The target is a galectin from Bifurcata, or possibly one domain of it, from a family of sugar-binding proteins. Its site consists of two strands, one near each end of the chain, and their adjoining loops.

Target sequence: MEYQLAVTDKTIKIGDGILVMGRVTPDAKRFDINLGRDRHNLLLHFNPRFETRDIVCNSKACGVWGQELRESLFPFQQGEEAKISISFDARAVTVTMPGNKEIKFPNRLGMDSAQFFSVAGDFKIKSVKFLNYYAPFAALN

Starting minibinder, 78 residues: DDLTLEEAKAAVKAGKAKIALAEADDGYYLAVKDLDEEGDNEVIYVLEFTKEEYEEAKAFMEEMRSKIPDLHFNGKEI

Backbone model:
Amino acid sequence: MEYQLAVTDKTIKIGDGILVMGRVTPDAKRFDINLGRDRHNLLLHFNPRFETRDIVCNSKACGVWGQELRESLFPFQQGEEAKISISFDARAVTVTMPGNKEIKFPNRLGMDSAQFFSVAGDFKIKSVKFLNYYAPFAALN
Amino acid sequence: DDLTLEEAKAAVKAGKAKIALAEADDGYYLAVKDLDEEGDNEVIYVLEFTKEEYEEAKAFMEEMRSKIPDLHFNGKEI
Repeated sequence: MEYQLAVTDKTIKIGDGILVMGRVTPDAKRFDINLGRDRHNLLLHFNPRFETRDIVCNSKACGVWGQELRESLFPFQQGEEAKISISFDARAVTVTMPGNKEIKFPNRLGMDSAQFFSVAGDFKIKSVKFLNYYAPFAALN
Repeated sequence: DDLTLEEAKAAVKAGKAKIALAEADDGYYLAVKDLDEEGDNEVIYVLEFTKEEYEEAKAFMEEMRSKIPDLHFNGKEI
């Protein structure tokens, strides 16, 4: 799988956040963001699909996909900029999307740290920021 | 705010940033790994360049031997 960006030299822990900024392409069909130990062990596969206007979320354990969860909430528009943040704790991964819309996906694998982050598909990245203490700072604001 | 080529070069010279270049079918790109404005958090910026800017960045990268280790950008390990 060809990634637009794959990061393997950073450990993301509970309490950290990832902020992805970029632009959904004008003719976007789908893009995905993954977070996990490695490409075969994902606590989150986050896959907005413009063709069906839903968001497919899943996990992967030892190369095997879990059960898909589909969200009909779809706050993305082709050709528009989007700011997406990701954080997790022992119970769930939280993804914040445009318009302060949020989804939660269960932490099925029980991961407390991740060393693999990737973006692929019809999303042109402008920046990826790795936030220390994301959850504490959010609570203070 | 978007990073300019001159800002990226200055950050590399100061030892604060690493850069990676990619030529793709749809353009010329630079990835810069640096700290945010407050100096606290790592950020990867992705910049689209003209061909002229890309060649300037390429020459600069060869001079400074700057690279982002363990980063794959547009399918290329840098």

The binder's third strand makes backbone hydrogen bonds with target Lys126, Val128 and Phe130, while its fourth strand and flanking loops follow the target from Tyr3 to Thr8. All structures and binding outcomes here are computed rather than measured. Each variant makes replacements in the reference, the best binder so far, and is compared with it.

The first variant combines N41D and V46I. Binder Asn41 rests against target Lys129 and Leu131 and hydrogen-bonds to the Asn132 backbone, while binder Val46 meets target Ile125 and pairs with the Lys126 backbone. Predicted binding is essentially unchanged, so the start remains the reference. Both new residues keep these contacts, probably because their shapes change little.

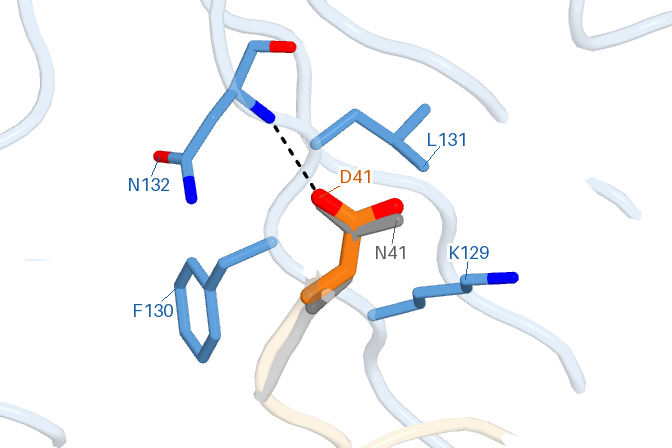
N41D beside target Lys129, Phe130, Leu131 and Asn132, with the old side chain gray, the new one orange and target residues blue. Only one of the repeated predictions is pictured each time, with dashes for its possible hydrogen bonds; a bond that most other predictions lack is treated as absent in the text.

Next come Y45D and D70G. Binder Tyr45, on the third strand, grazes target Lys126 and Ser127, and binder Asp70, in a loop, makes a backbone hydrogen bond to target Thr8. Computed binding goes up, and this becomes the reference. Gly70 adds a backbone-to-backbone bond with target Thr8, although binder Lys33 loses its salt bridge to target Asp9. Glycine's flexibility may ease the pairing, and Asp45, still in only light contact, may suit the positive charge of target Lys126.

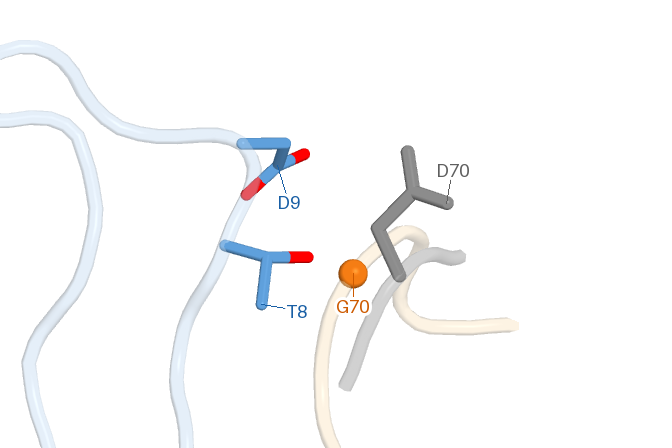
D70G with target Thr8 and Asp9.

D45N and P69R replace that aspartate and a loop proline that brushes target Asp9. The pair is strongly disfavored by the calculation. Asn45 stays in light contact, and Arg69 finds no lasting partner. The contacts do not explain the drop, though lost negative charge or a looser loop could contribute.

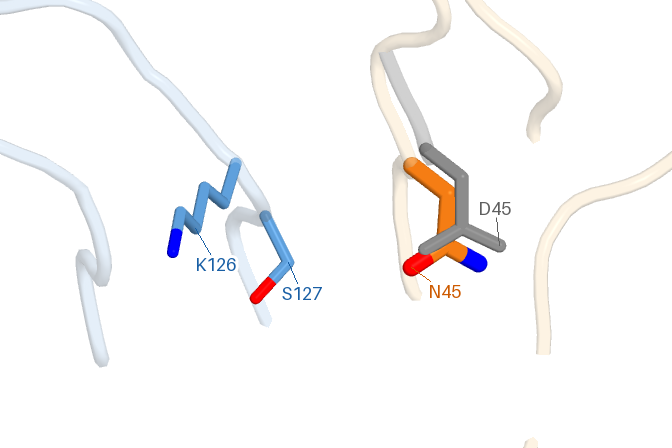
D45N near target Lys126 and Ser127.

D36G and N74D alter two binder loops, where Asp36 forms a salt bridge with target Lys129 and Asn74 bonds to the backbone of target Tyr3 and Gln4. Predicted binding is reduced. Asp74 keeps those bonds and reaches target Met1, but Gly36 and binder Asn41 both lose touch with target Lys129, a plausible source of the cost.

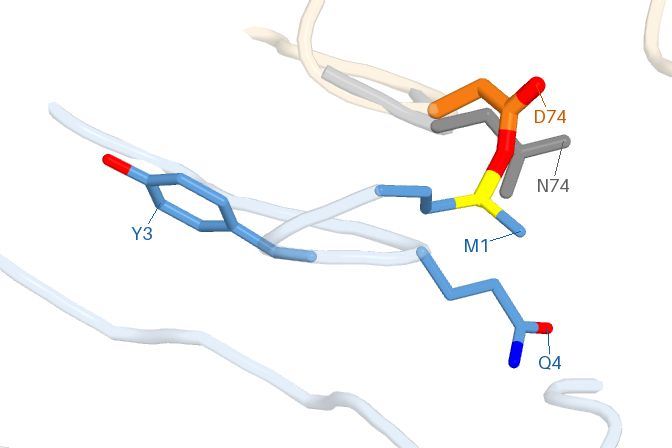
N74D with target Met1, Tyr3 and Gln4.

E42R and E48R reverse two charges on the binder's third strand. Glu42 makes a salt bridge with target Lys10 and a backbone bond with target Phe130, while Glu48 skims target Lys124. Computed binding falls sharply, and no reliable bound arrangement emerges. Arginines facing these lysines would probably be repelled.

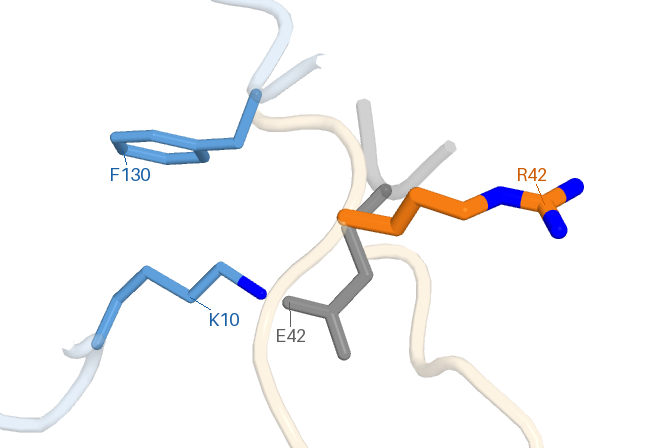
E42R with target Lys10 and Phe130.

D1M changes the binder's first residue and A31F its second strand. Neither old residue contacts the target consistently. This variant outperforms the reference in silico by a wide margin and takes its place. Phe31 now lies against target Leu5, binder Val46 gains packing with target Lys126, and binder Met1 just reaches target Ser127. An aromatic ring covering a leucine that alanine could not reach is the likelier explanation, although neither replacement is tested alone.

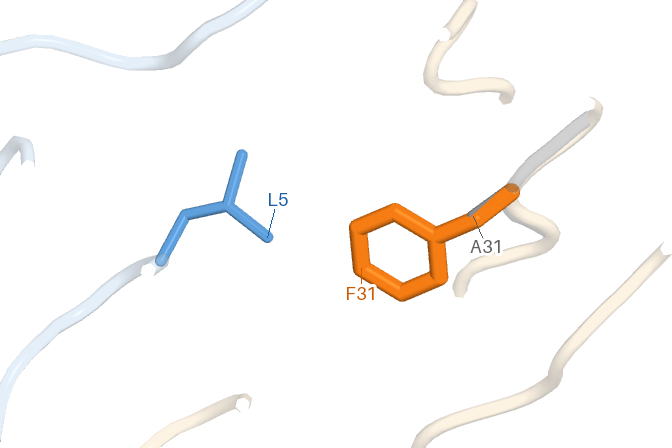
A31F with target Leu5.

N41Y and L71E replace the loop asparagine beside target Lys129, Leu131 and Asn132 and a fourth-strand leucine that touches target Leu5. Together they are expected to reduce affinity greatly, and the binder cannot be placed with confidence. Glutamate would bring a charge to a hydrophobic contact, and tyrosine may crowd the loop.

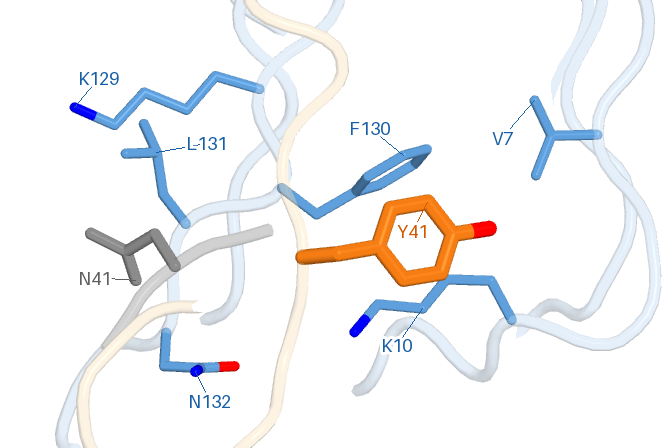
N41Y laid onto the earlier design's pose, near target Lys10, Lys129, Leu131 and Asn132.

With D36E and F73T, the acid paired with target Lys129 gets longer, and a fourth-strand ring resting on target Gln4 becomes threonine. The variant underperforms badly in silico, leaving its contacts uncertain. Since glutamate preserves the charge, losing the ring seems the larger disturbance, but the salt bridge may also be sensitive to length.

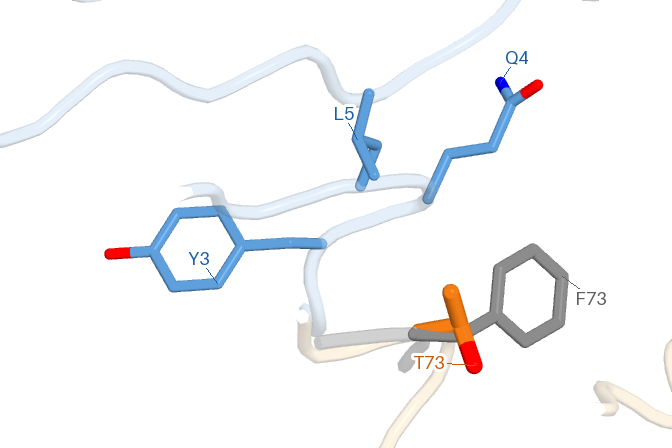
F73T beside target Tyr3, Gln4 and Leu5.

V46W enlarges the side chain against target Ile125 and Lys126, while L71V shortens the one against target Leu5. Predicted binding drops steeply, with no dependable model of the complex. Both positions remain hydrophobic, so shape may be the issue: tryptophan could obstruct strand pairing, and valine could fall short of its partner.

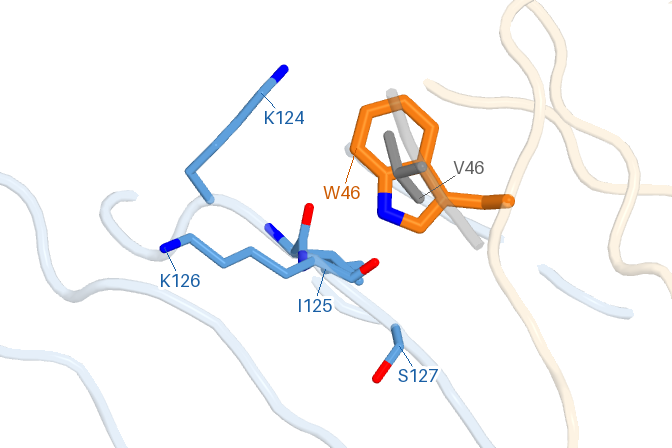
V46W with target Lys124, Ile125, Lys126 and Ser127.

D34M, on the binder's second strand, and M61A, on its second helix, replace residues with no persistent target contact. The calculation favors the pair, and both are carried forward. Neither new residue engages the target, so direct contacts do not account for the gain. An effect on the binder's own fold is possible.

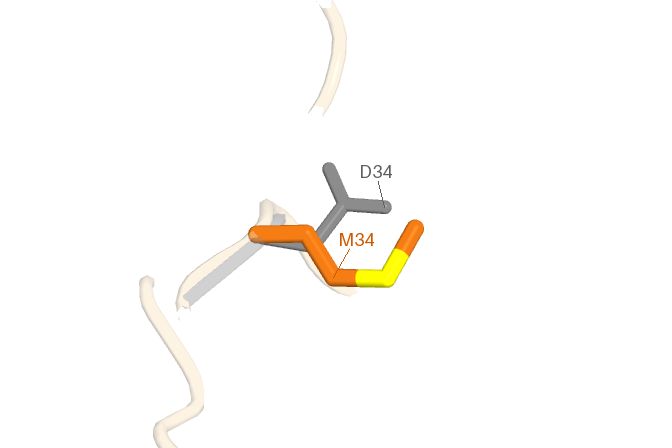
D34M, with no target residue close enough to draw.

D45K and F73D act on the aspartate near target Lys126 and on the phenylalanine, which in this reference leans on target Tyr3. Computed binding is far lower. Asp73 only skims target Tyr3 and Gln4, and Lys45 remains at the fringe of target Lys126 and Ser127. Lost aromatic packing and repulsion between lysines could both contribute.

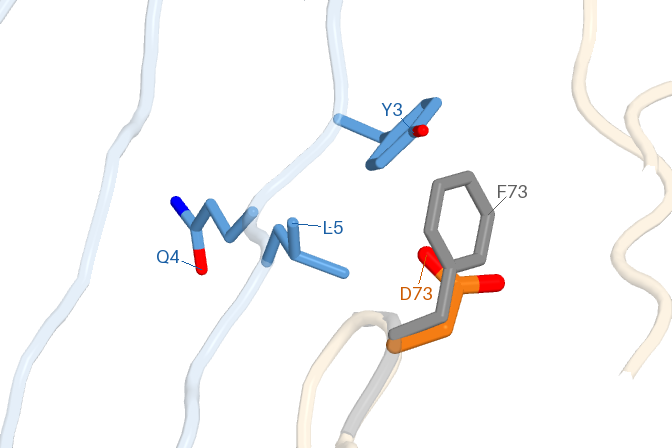
F73D with target Tyr3, Gln4 and Leu5.

V46I returns alongside G70D, which restores the starting aspartate. Binder Val46 contacts target Ile125 and Lys126, and binder Gly70 bonds to target Thr8. This combination is expected to reduce affinity. Both positions keep their backbone bonds, but Asp70 presses against target Thr8 and the like-charged Asp9, and binder His72 loses its packing on target Ala6 and its hydrogen bond to Thr8. Since Ile46 was tolerated earlier, the aspartate is the likelier cause.

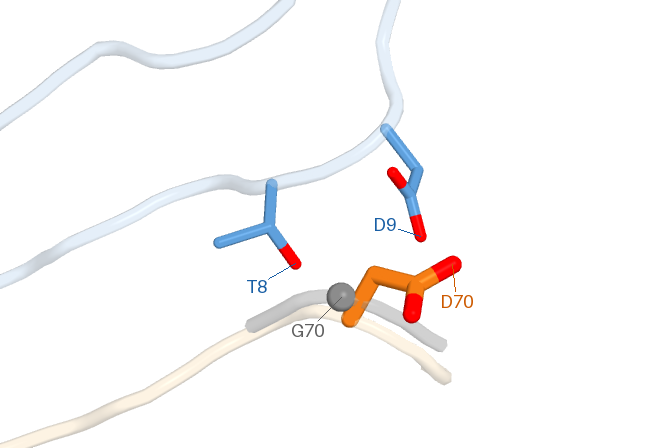
G70D beside target Thr8 and Asp9.

E48W and L71E replace a glutamate that now forms a salt bridge with target Lys124 and the leucine on target Leu5. The calculation heavily disfavors them. Trp48 lies against target Lys124 but cannot pair with its charge, binder Tyr29 loses its hold on that lysine, and Glu71 has no stable contact. Each new side chain seems chemically mismatched to its patch.

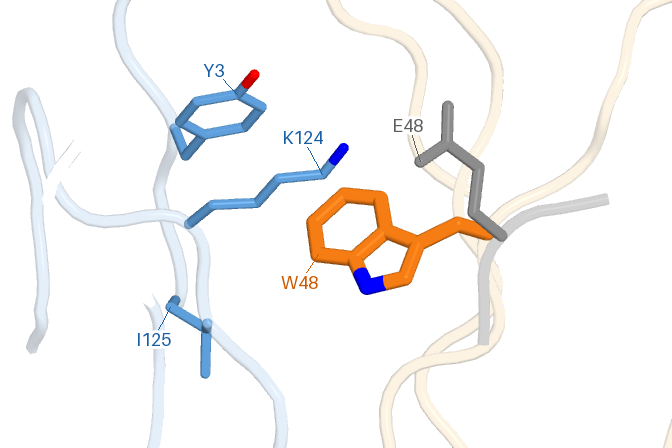
E48W with target Tyr3, Lys124 and Ile125.

D45Y puts tyrosine back near target Lys126 and Ser127, and comes with H72W. Binder His72 pairs with the backbone of target Ala6, nestles against Ala6 and Thr8, and hydrogen-bonds to the latter. Predicted binding is much reduced. The binder shifts: Tyr45 settles on target Ser127, but Trp72 makes no lasting contact and binder Gly70 loses its backbone pairing with target Thr8. Tryptophan may be too bulky for histidine's place.

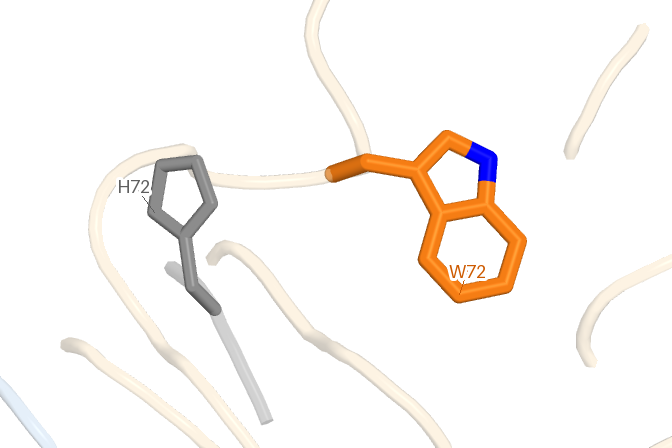
H72W, with the old binder laid onto the new pose and no target residue close enough to draw.

N41G removes the side chain against target Lys129 and Leu131, and V46G the one against target Ile125 and Lys126. Computed binding goes down sharply, and no trustworthy placement is found. Glycines would give up that packing and may loosen the binder's third strand.

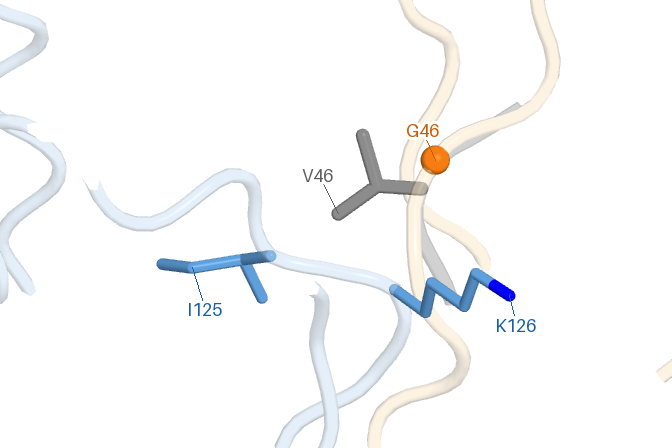
V46G laid onto the earlier design's pose, with target Ile125 and Lys126.

D26P and E42R replace a loop aspartate salt-bridged to target Lys124 and the glutamate paired with target Lys10. The variant greatly underperforms in silico, and its binding geometry is unresolved. Neither new residue can form those bridges, a likely reason, and proline may also distort the loop.

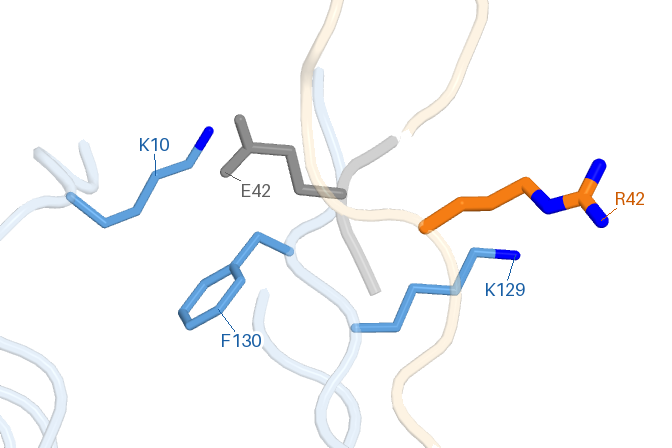
E42R laid onto the earlier design's pose, with target Lys10, Lys129 and Phe130.

The best design overall carries D1M, A31F, D34M, Y45D, M61A and D70G. Its predicted binding is far better than the start's, and its interface is modelled with confidence.

Final sequence: MDLTLEEAKAAVKAGKAKIALAEADDGYYLFVKMLDEEGDNEVIDVLEFTKEEYEEAKAFAEEMRSKIPGLHFNGKEI

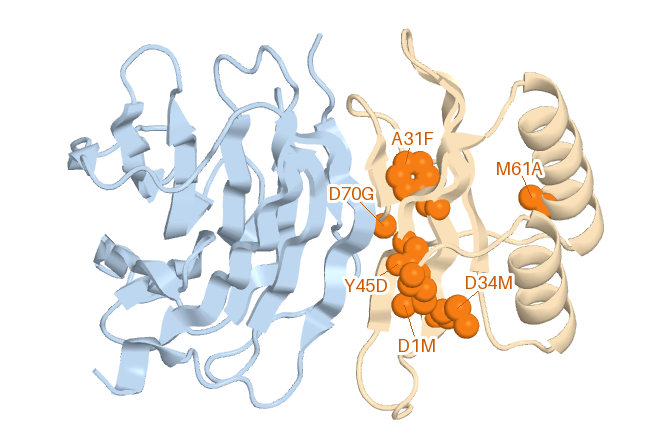
The final complex, with the target pale blue, the binder pale orange and side chains that differ from the start as orange spheres.

The predictions favor a binder that pairs its backbone with both target strands and supports that pairing with well-fitted hydrophobic side chains: Phe31 and Leu71 on target Leu5, valine or perhaps isoleucine at position 46 on target Ile125, and Phe73 by target Tyr3. They also favor acids facing the lysines, with binder Asp26 and Glu48 at target Lys124, Asp36 at target Lys129, Glu42 at target Lys10 and, more loosely, Asp45 near target Lys126. Binder Gly70 and His72 suit the stretch around target Thr8, while position 41 accepts asparagine or aspartate.

Because the replacements come in pairs, individual preferences remain inferences. The calculations argue against positive charges facing the target's lysines, an acid beside target Asp9, polar replacements at binder positions 71 and 73, and large changes in size at binder positions 41, 46 and 72.